User: The target is a CRISPR associated protein Cas6 C-terminal domain-containing protein from Listeria.

Target sequence: MCDLSNEKFPLNFRRKILMVFKTGLQKAYPEIFADLYGANRQKDFTFAVYFQDAVFGKEDITVKGKRLIINFSTGNAEQAIMFYNAFMELRREQIKISDVCQLEVKSVDMVRIAPIETESIVLQTLSPIVCRDHNRETQKDWFYMFEDEQFIPILKRNLRIKLEGKYGSFIAQDIEKMKIRPINMKKTVAQHYDISIVCSLGLIEIEAEKYLLEHIVESGFGALTGMGFGMLAQQ

Starting nanobody, numbered sequentially: QLQLVESGGGLVQAGGSLRLSCTASGSTYSMGWFRQGPGKEREFVAYIIISNGRTYYADSVKGRFTISRDNAKNTLYLQMNSLKSEDTAVYYCAALGLNGERAYSVWGKGTRVTVSS

In silico complex, binder last:
Amino acid sequence: MCDLSNEKFPLNFRRKILMVFKTGLQKAYPEIFADLYGANRQKDFTFAVYFQDAVFGKEDITVKGKRLIINFSTGNAEQAIMFYNAFMELRREQIKISDVCQLEVKSVDMVRIAPIETESIVLQTLSPIVCRDHNRETQKDWFYMFEDEQFIPILKRNLRIKLEGKYGSFIAQDIEKMKIRPINMKKTVAQHYDISIVCSLGLIEIEAEKYLLEHIVESGFGALTGMGFGMLAQQ
Amino acid sequence: QLQLVESGGGLVQAGGSLRLSCTASGSTYSMGWFRQGPGKEREFVAYIIISNGRTYYADSVKGRFTISRDNAKNTLYLQMNSLKSEDTAVYYCAALGLNGERAYSVWGKGTRVTVSS
Repeated sequence: MCDLSNEKFPLNFRRKILMVFKTGLQKAYPEIFADLYGANRQKDFTFAVYFQDAVFGKEDITVKGKRLIINFSTGNAEQAIMFYNAFMELRREQIKISDVCQLEVKSVDMVRIAPIETESIVLQTLSPIVCRDHNRETQKDWFYMFEDEQFIPILKRNLRIKLEGKYGSFIAQDIEKMKIRPINMKKTVAQHYDISIVCSLGLIEIEAEKYLLEHIVESGFGALTGMGFGMLAQQ
Repeated sequence: QLQLVESGGGLVQAGGSLRLSCTASGSTYSMGWFRQGPGKEREFVAYIIISNGRTYYADSVKGRFTISRDNAKNTLYLQMNSLKSEDTAVYYCAALGLNGERAYSVWGKGTRVTVSS
């Protein structure tokens, strides 16, 4: 939980929250920070932001409650410990967000995730799902939303590619059997660097092997999870 | 703070009908129903999107249950027809709210439906 010195918060909030993460890691692990926060480091975490009593405008976010909550999750035990320590180091620190807004971390809570006991669960997006189709030959990106026919096949392909290094090639059959059903979703547009990204938020039902469901809940679903997308919570 | 109040549960014979209601104290993006049968996990039943009226149903209830909403009364309905013993459950009203690019859920306390043979 974080307090804000001003109600005006930048629209590029994900990059500001990533700066908060970087500051915490640098304070907690100054001697190995460059190794921990390198561009080549695998990012197997996800996060989302709740803005208390907020209105999203064209140029900024008006946070009337002057408070936000950062939800962070990872299936990597080492990352979980490191980020917890990083967040604890930031307590009582004033972090500059913009020319007018500073952020103070007030509390850090460890939240237990309920065990996944079934092969079918309903999940809500705490941050939107990004379905990215990157063509390596053309270097072009397309972003699909939940109503597009390509949404489910591309999410499955990207999950297979992401997890083959960790689990081996046998996961292709488990992912092929995976059933993904948008129940109640909305298209949204998020800013990511210099581009607008179409993404999907709401409720989604996933039927899959438990280890796949655990990955999705712990580390996020879709593309750009380390940039604050694809954080899902059980109902 | 958004609150959901369910009503309309009760005892009904198999093949019968029952209508559940859920009143919301505020605006939401969507509303729906979940249920939890004896010794079972909570499962999705139906959802409706408030702005456009699109509806979604679990396969187990398609053709038997109808979800609807009265926007003026901020009230959600579930018409349950051709009831079966496996429909016996506590029925929960749920609402999906949005905060920017974040979704969150609000749940009612539930209303009990018992289907006797």

Advisor: All structures and binding outcomes here are computational predictions, not measurements.

User: The binder's Leu98 rests against the target's Lys186 and Leu201. What does L98E do?

Advisor: The predicted effect is strongly negative, and no reliable pose emerges. Glutamate could in principle pair with Lys186, but losing hydrophobic contact with Leu201 probably costs more.

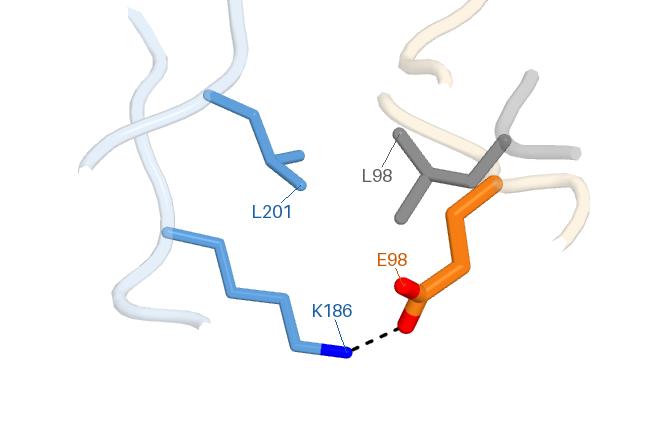
L98E beside Lys186 and Leu201, with the old side chain gray, the new one orange and target residues blue. The close-ups each come from a single predicted structure, whose polar contacts are dashed; the discussion ignores those that don't recur across predictions.

User: What about S105Q? The binder's Ser105 hydrogen-bonds to the target's Gln124 and Gln235, and its backbone also bonds to Gln124.

Advisor: This variant is expected to be a much weaker binder. Its placement is uncertain; glutamine may be too long to preserve those bonds.

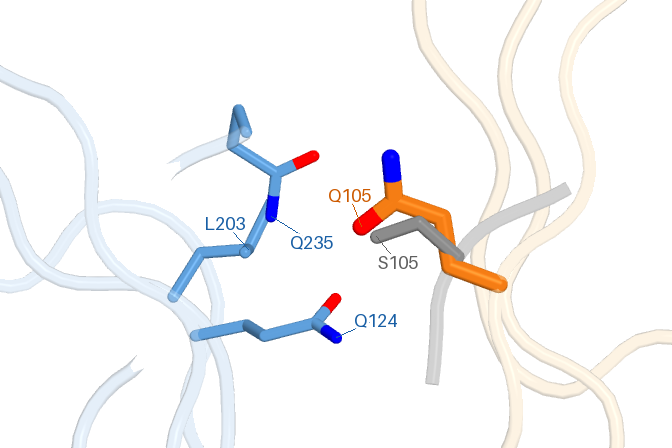
S105Q laid onto the earlier pose, with target Gln124, Leu203 and Gln235.

User: And I49Q+G100T? The binder's Ile49 grazes target Asn184, while Gly100 just reaches target Phe56 and Leu201.

Advisor: Together they are predicted to impair binding severely, leaving no dependable pose. Branched threonine might strain the loop, but the two mutations' effects cannot be separated here.

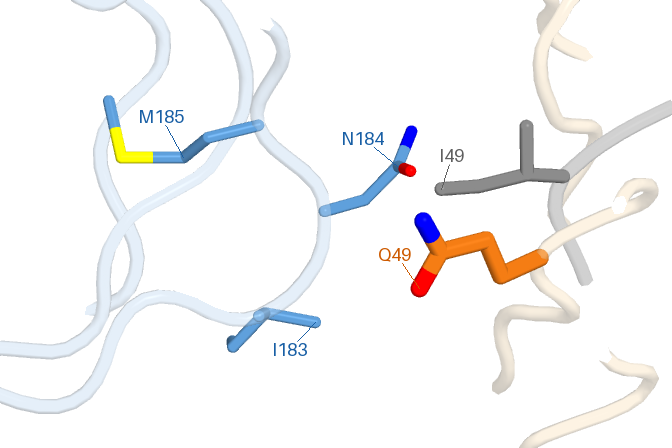
I49Q near target Ile183, Asn184 and Met185.

User: The binder's Asn99 lies against target Tyr50 and hydrogen-bonds to the backbone of Phe51. How does N99R fare?

Advisor: A much weaker binder is expected, with no trustworthy pose. Arginine probably cannot reproduce the short amide's bond to that strand.

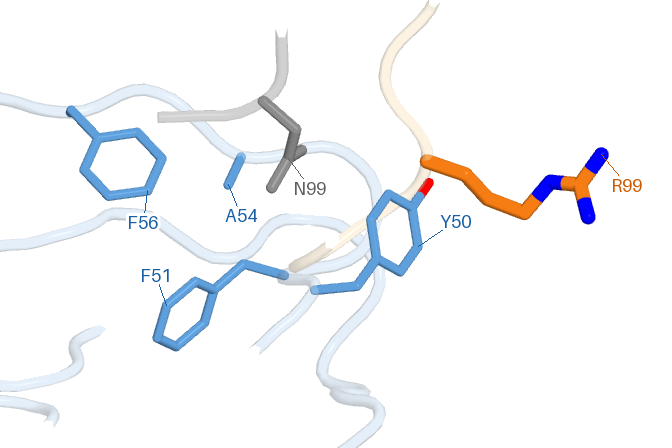
N99R laid onto the earlier pose, with target Tyr50, Phe51, Ala54 and Phe56.

User: Y47I replaces a binder tyrosine that covers the target's Ile183, Asn184 and Leu203. What happens?

Advisor: The predicted effect is negative, and the new contacts are uncertain. Isoleucine is hydrophobic, but likely lacks the ring's reach across this patch.

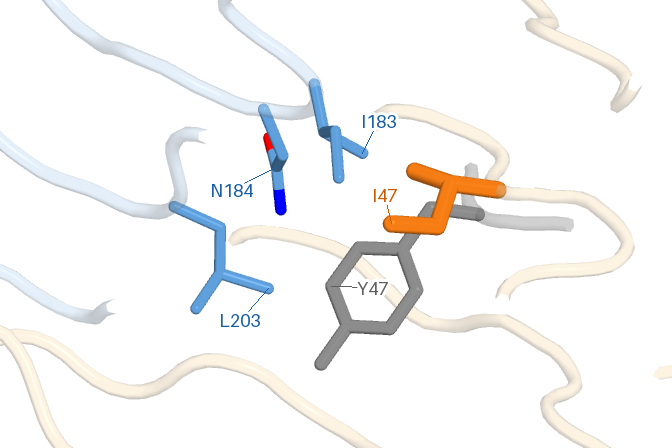
Y47I with target Ile183, Asn184 and Leu203.

User: What of I49N+N99M? In the binder, Ile49 brushes target Asn184, and Asn99 engages target Tyr50 and the Phe51 backbone.

Advisor: The pair is predicted to impair binding greatly and yields no convincing pose. Methionine lacks asparagine's hydrogen-bonding amide, a plausible cause, though neither mutation is isolated.

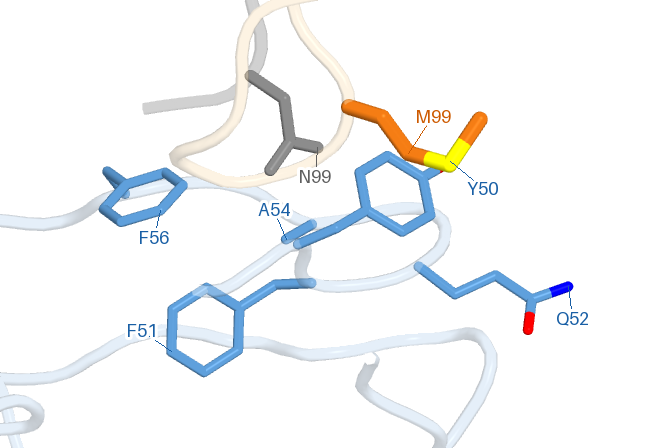
N99M laid onto the earlier pose, with target Tyr50, Phe51, Gln52, Ala54 and Phe56.

User: How about G100F, where the binder's glycine only skims target Phe56 and Leu201?

Advisor: The predicted effect is neutral, so the starting design remains the incumbent. The new ring nestles against the target's Phe13 and Phe56. That gain may be offset by losing glycine's backbone freedom.

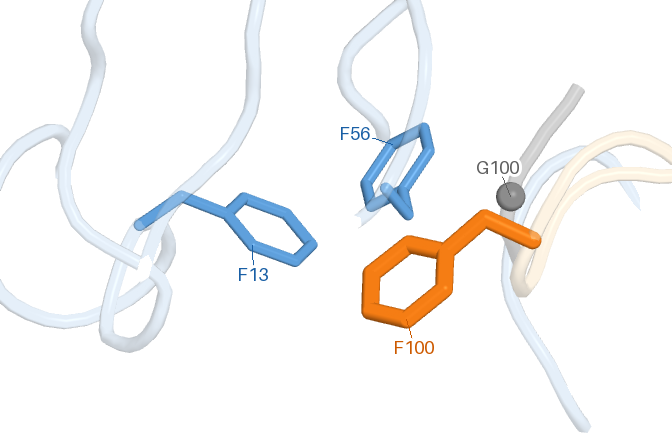
G100F with target Phe13 and Phe56.

User: The binder's Arg102 contacts target Tyr50 and Leu126 and hydrogen-bonds to Asn71. What does R102Y do?

Advisor: It is predicted to improve binding and becomes the incumbent. Tyr102 gives up the Asn71 bond, keeps Tyr50 and Leu126, and adds the target's Ala48 and Val49. The binder's Asn99 also reaches target Phe56. This largely nonpolar patch seems to suit an aromatic ring better than a charge.

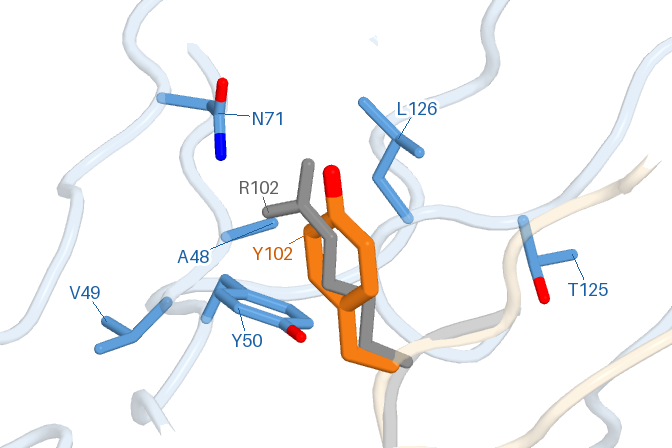
R102Y with target Ala48, Val49, Tyr50, Asn71, Thr125 and Leu126.

User: And L96S+E101D? The binder's Leu96 sits on target Gly202 and Leu203. Its Glu101 forms a salt bridge with target Arg14 and touches Pro128 and Ala190.

Advisor: This variant is expected to be a stronger binder, and both mutations carry forward. Ser96 only grazes the target's Gln124 and Asn184, while Asp101 retains the salt bridge and the Pro128 contact. The binder's Ile49, Tyr56 and Tyr104 now settle against target Asn184, Ile183 and Tyr50, respectively. Smaller side chains may let the surfaces fit more closely, but neither mutation can be credited alone.

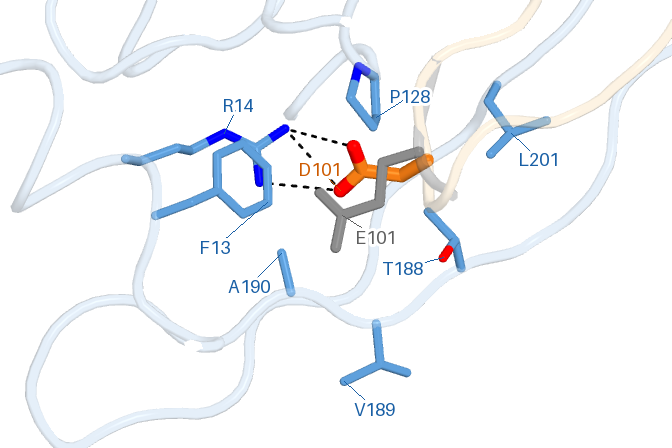
E101D with target Phe13, Arg14, Pro128, Thr188, Val189, Ala190 and Leu201.

User: The binder's Asn99 now touches target Tyr50 and Phe51, still bonding to the latter's backbone. What about N99F?

Advisor: The predicted effect is strongly negative, with no reliable pose. Even among aromatic neighbours, a bulky ring apparently cannot replace that hydrogen bond.

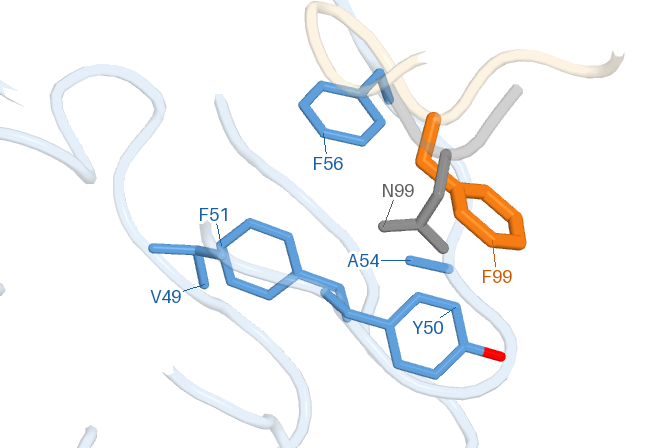
N99F with target Val49, Tyr50, Phe51, Ala54 and Phe56.

User: What follows from Y104L, given that the binder's Tyr104 leans on target Tyr50?

Advisor: It is predicted to impair binding severely, and the binder cannot be placed with confidence. One lost contact hardly explains so large a drop; the ring might also support the binder's own loop.

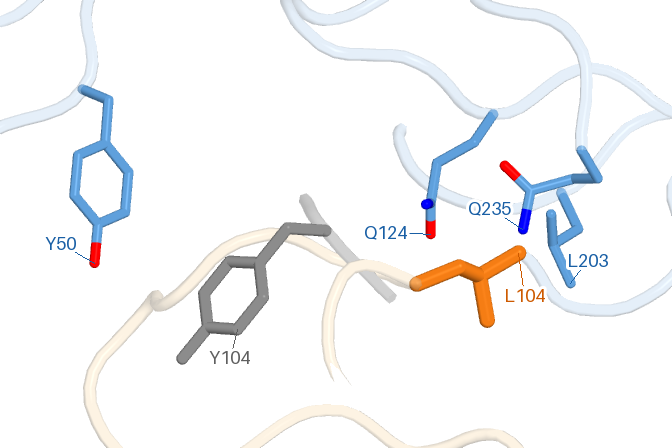
Y104L laid onto the earlier pose, with target Tyr50, Gln124, Leu203 and Gln235.

User: The incumbent's Ile49 rests against target Asn184. How does I49Q fare alone?

Advisor: The predicted effect is positive, making this the incumbent. Gln49 hydrogen-bonds to the backbone of target Met185, so an amide seems to suit this strand. That casts suspicion on G100T in the earlier pair, although the surrounding design has also changed.

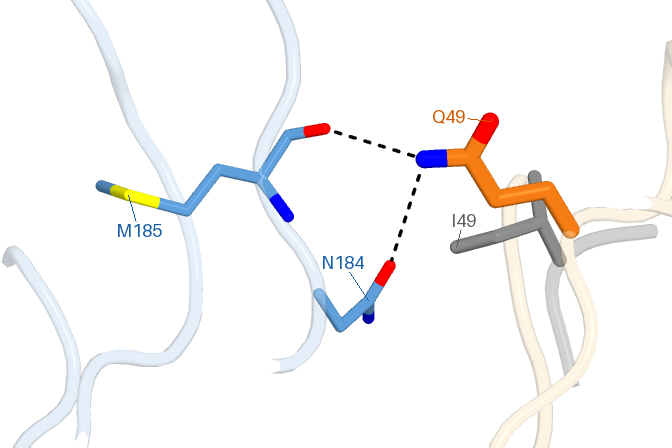
I49Q with target Asn184 and Met185.

User: The binder's Ser30 hydrogen-bonds to target Asn184. What does S30G do?

Advisor: A stronger binder is expected, and the mutation is kept. Gly30 scarcely reaches Asn184, but the binder's Tyr29 now lies against it, while its Phe34 meets target Gln235 and its Phe44 meets target Val122. Glycine may permit a small adjustment worth more than the lost bond.

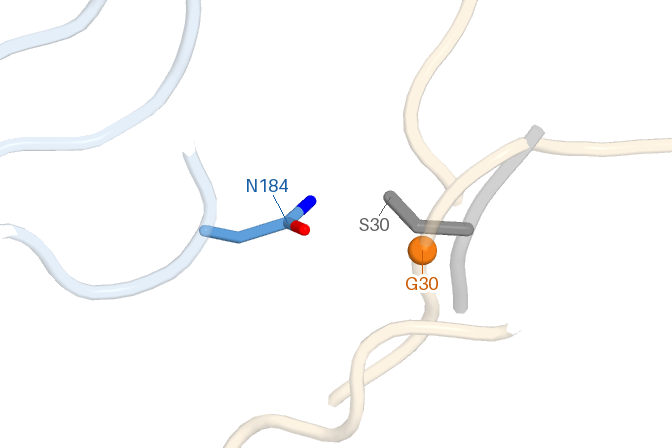
S30G beside target Asn184.

User: What about N99R in this incumbent? The binder's Asn99 contacts target Tyr50, Phe51 and Phe56 and keeps its bond to the Phe51 backbone.

Advisor: Again the predicted effect is strongly negative. Arg99 touches the target's Tyr50 and Ala54 without that bond. The pose shifts, and the binder's Ala103 loses its backbone pairing with target Thr125, suggesting that the long side chain displaces the loop.

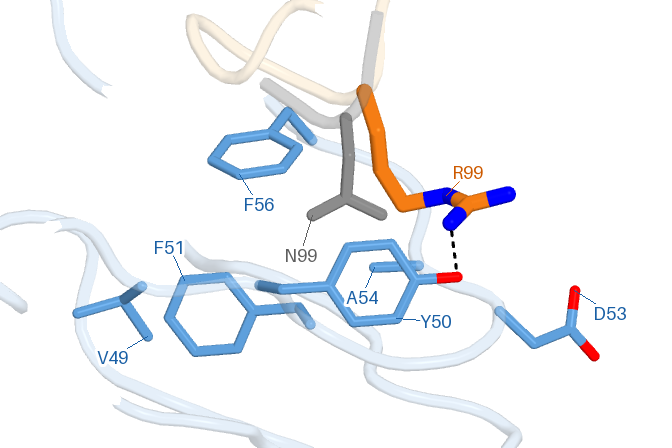
N99R with target Val49, Tyr50, Phe51, Asp53, Ala54 and Phe56.

User: And N99E, starting from those same asparagine contacts?

Advisor: This variant is expected to be a far weaker binder. It adopts a different pose, with Glu99 just brushing target Lys179. Glutamate is longer, charged and unable to donate a side-chain hydrogen bond, which probably makes it a poor fit for the original site.

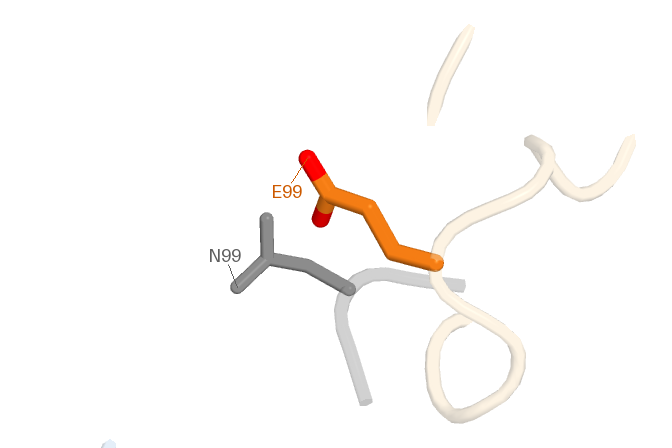
N99E with the old binder laid onto the new pose and no target residue close enough to draw.

User: Which design comes out best overall?

Advisor: The incumbent, S30G+I49Q+L96S+E101D+R102Y, is expected to be a much stronger binder than the start, and its interface is modelled with confidence.

Final sequence: QLQLVESGGGLVQAGGSLRLSCTASGSTYGMGWFRQGPGKEREFVAYIQISNGRTYYADSVKGRFTISRDNAKNTLYLQMNSLKSEDTAVYYCAASGLNGDYAYSVWGKGTRVTVSS

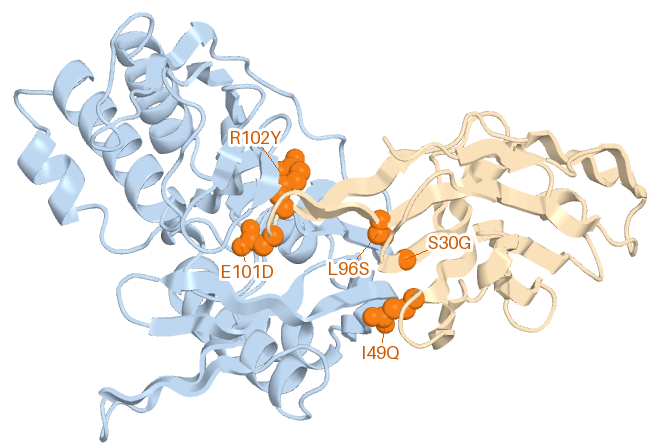
The final complex, with the target pale blue, the binder pale orange and side chains that differ from the start as orange spheres.

User: What does this target want from a binder?

Advisor: The predictions favor a loop fitted closely to the target's strands. On the binder, that means hydrophobic Leu98 against target Leu201, Asn99 bonded to the target's Phe51 backbone, and an acid at 101 for target Arg14. They also favor tyrosines at binder positions 102 and 104, backbone pairing between Ala103 and target Thr125, and small, polar Ser105 for target Gln124 and Gln235.

Around the target's Ile183 to Met185, they favor a binder with aromatic Tyr47, hydrogen-bonding Gln49 and glycine at 30. The binder's Ser96, which bonds to target Asn184 in the final model, is supported only together with Asp101.

The predictions argue against glutamate at binder position 98, glutamine at 105, and trading the rings at 47 or 104 for aliphatic side chains. Above all, they favor keeping Asn99: arginine, phenylalanine and glutamate there are each predicted to impair binding severely, as is methionine alongside I49N.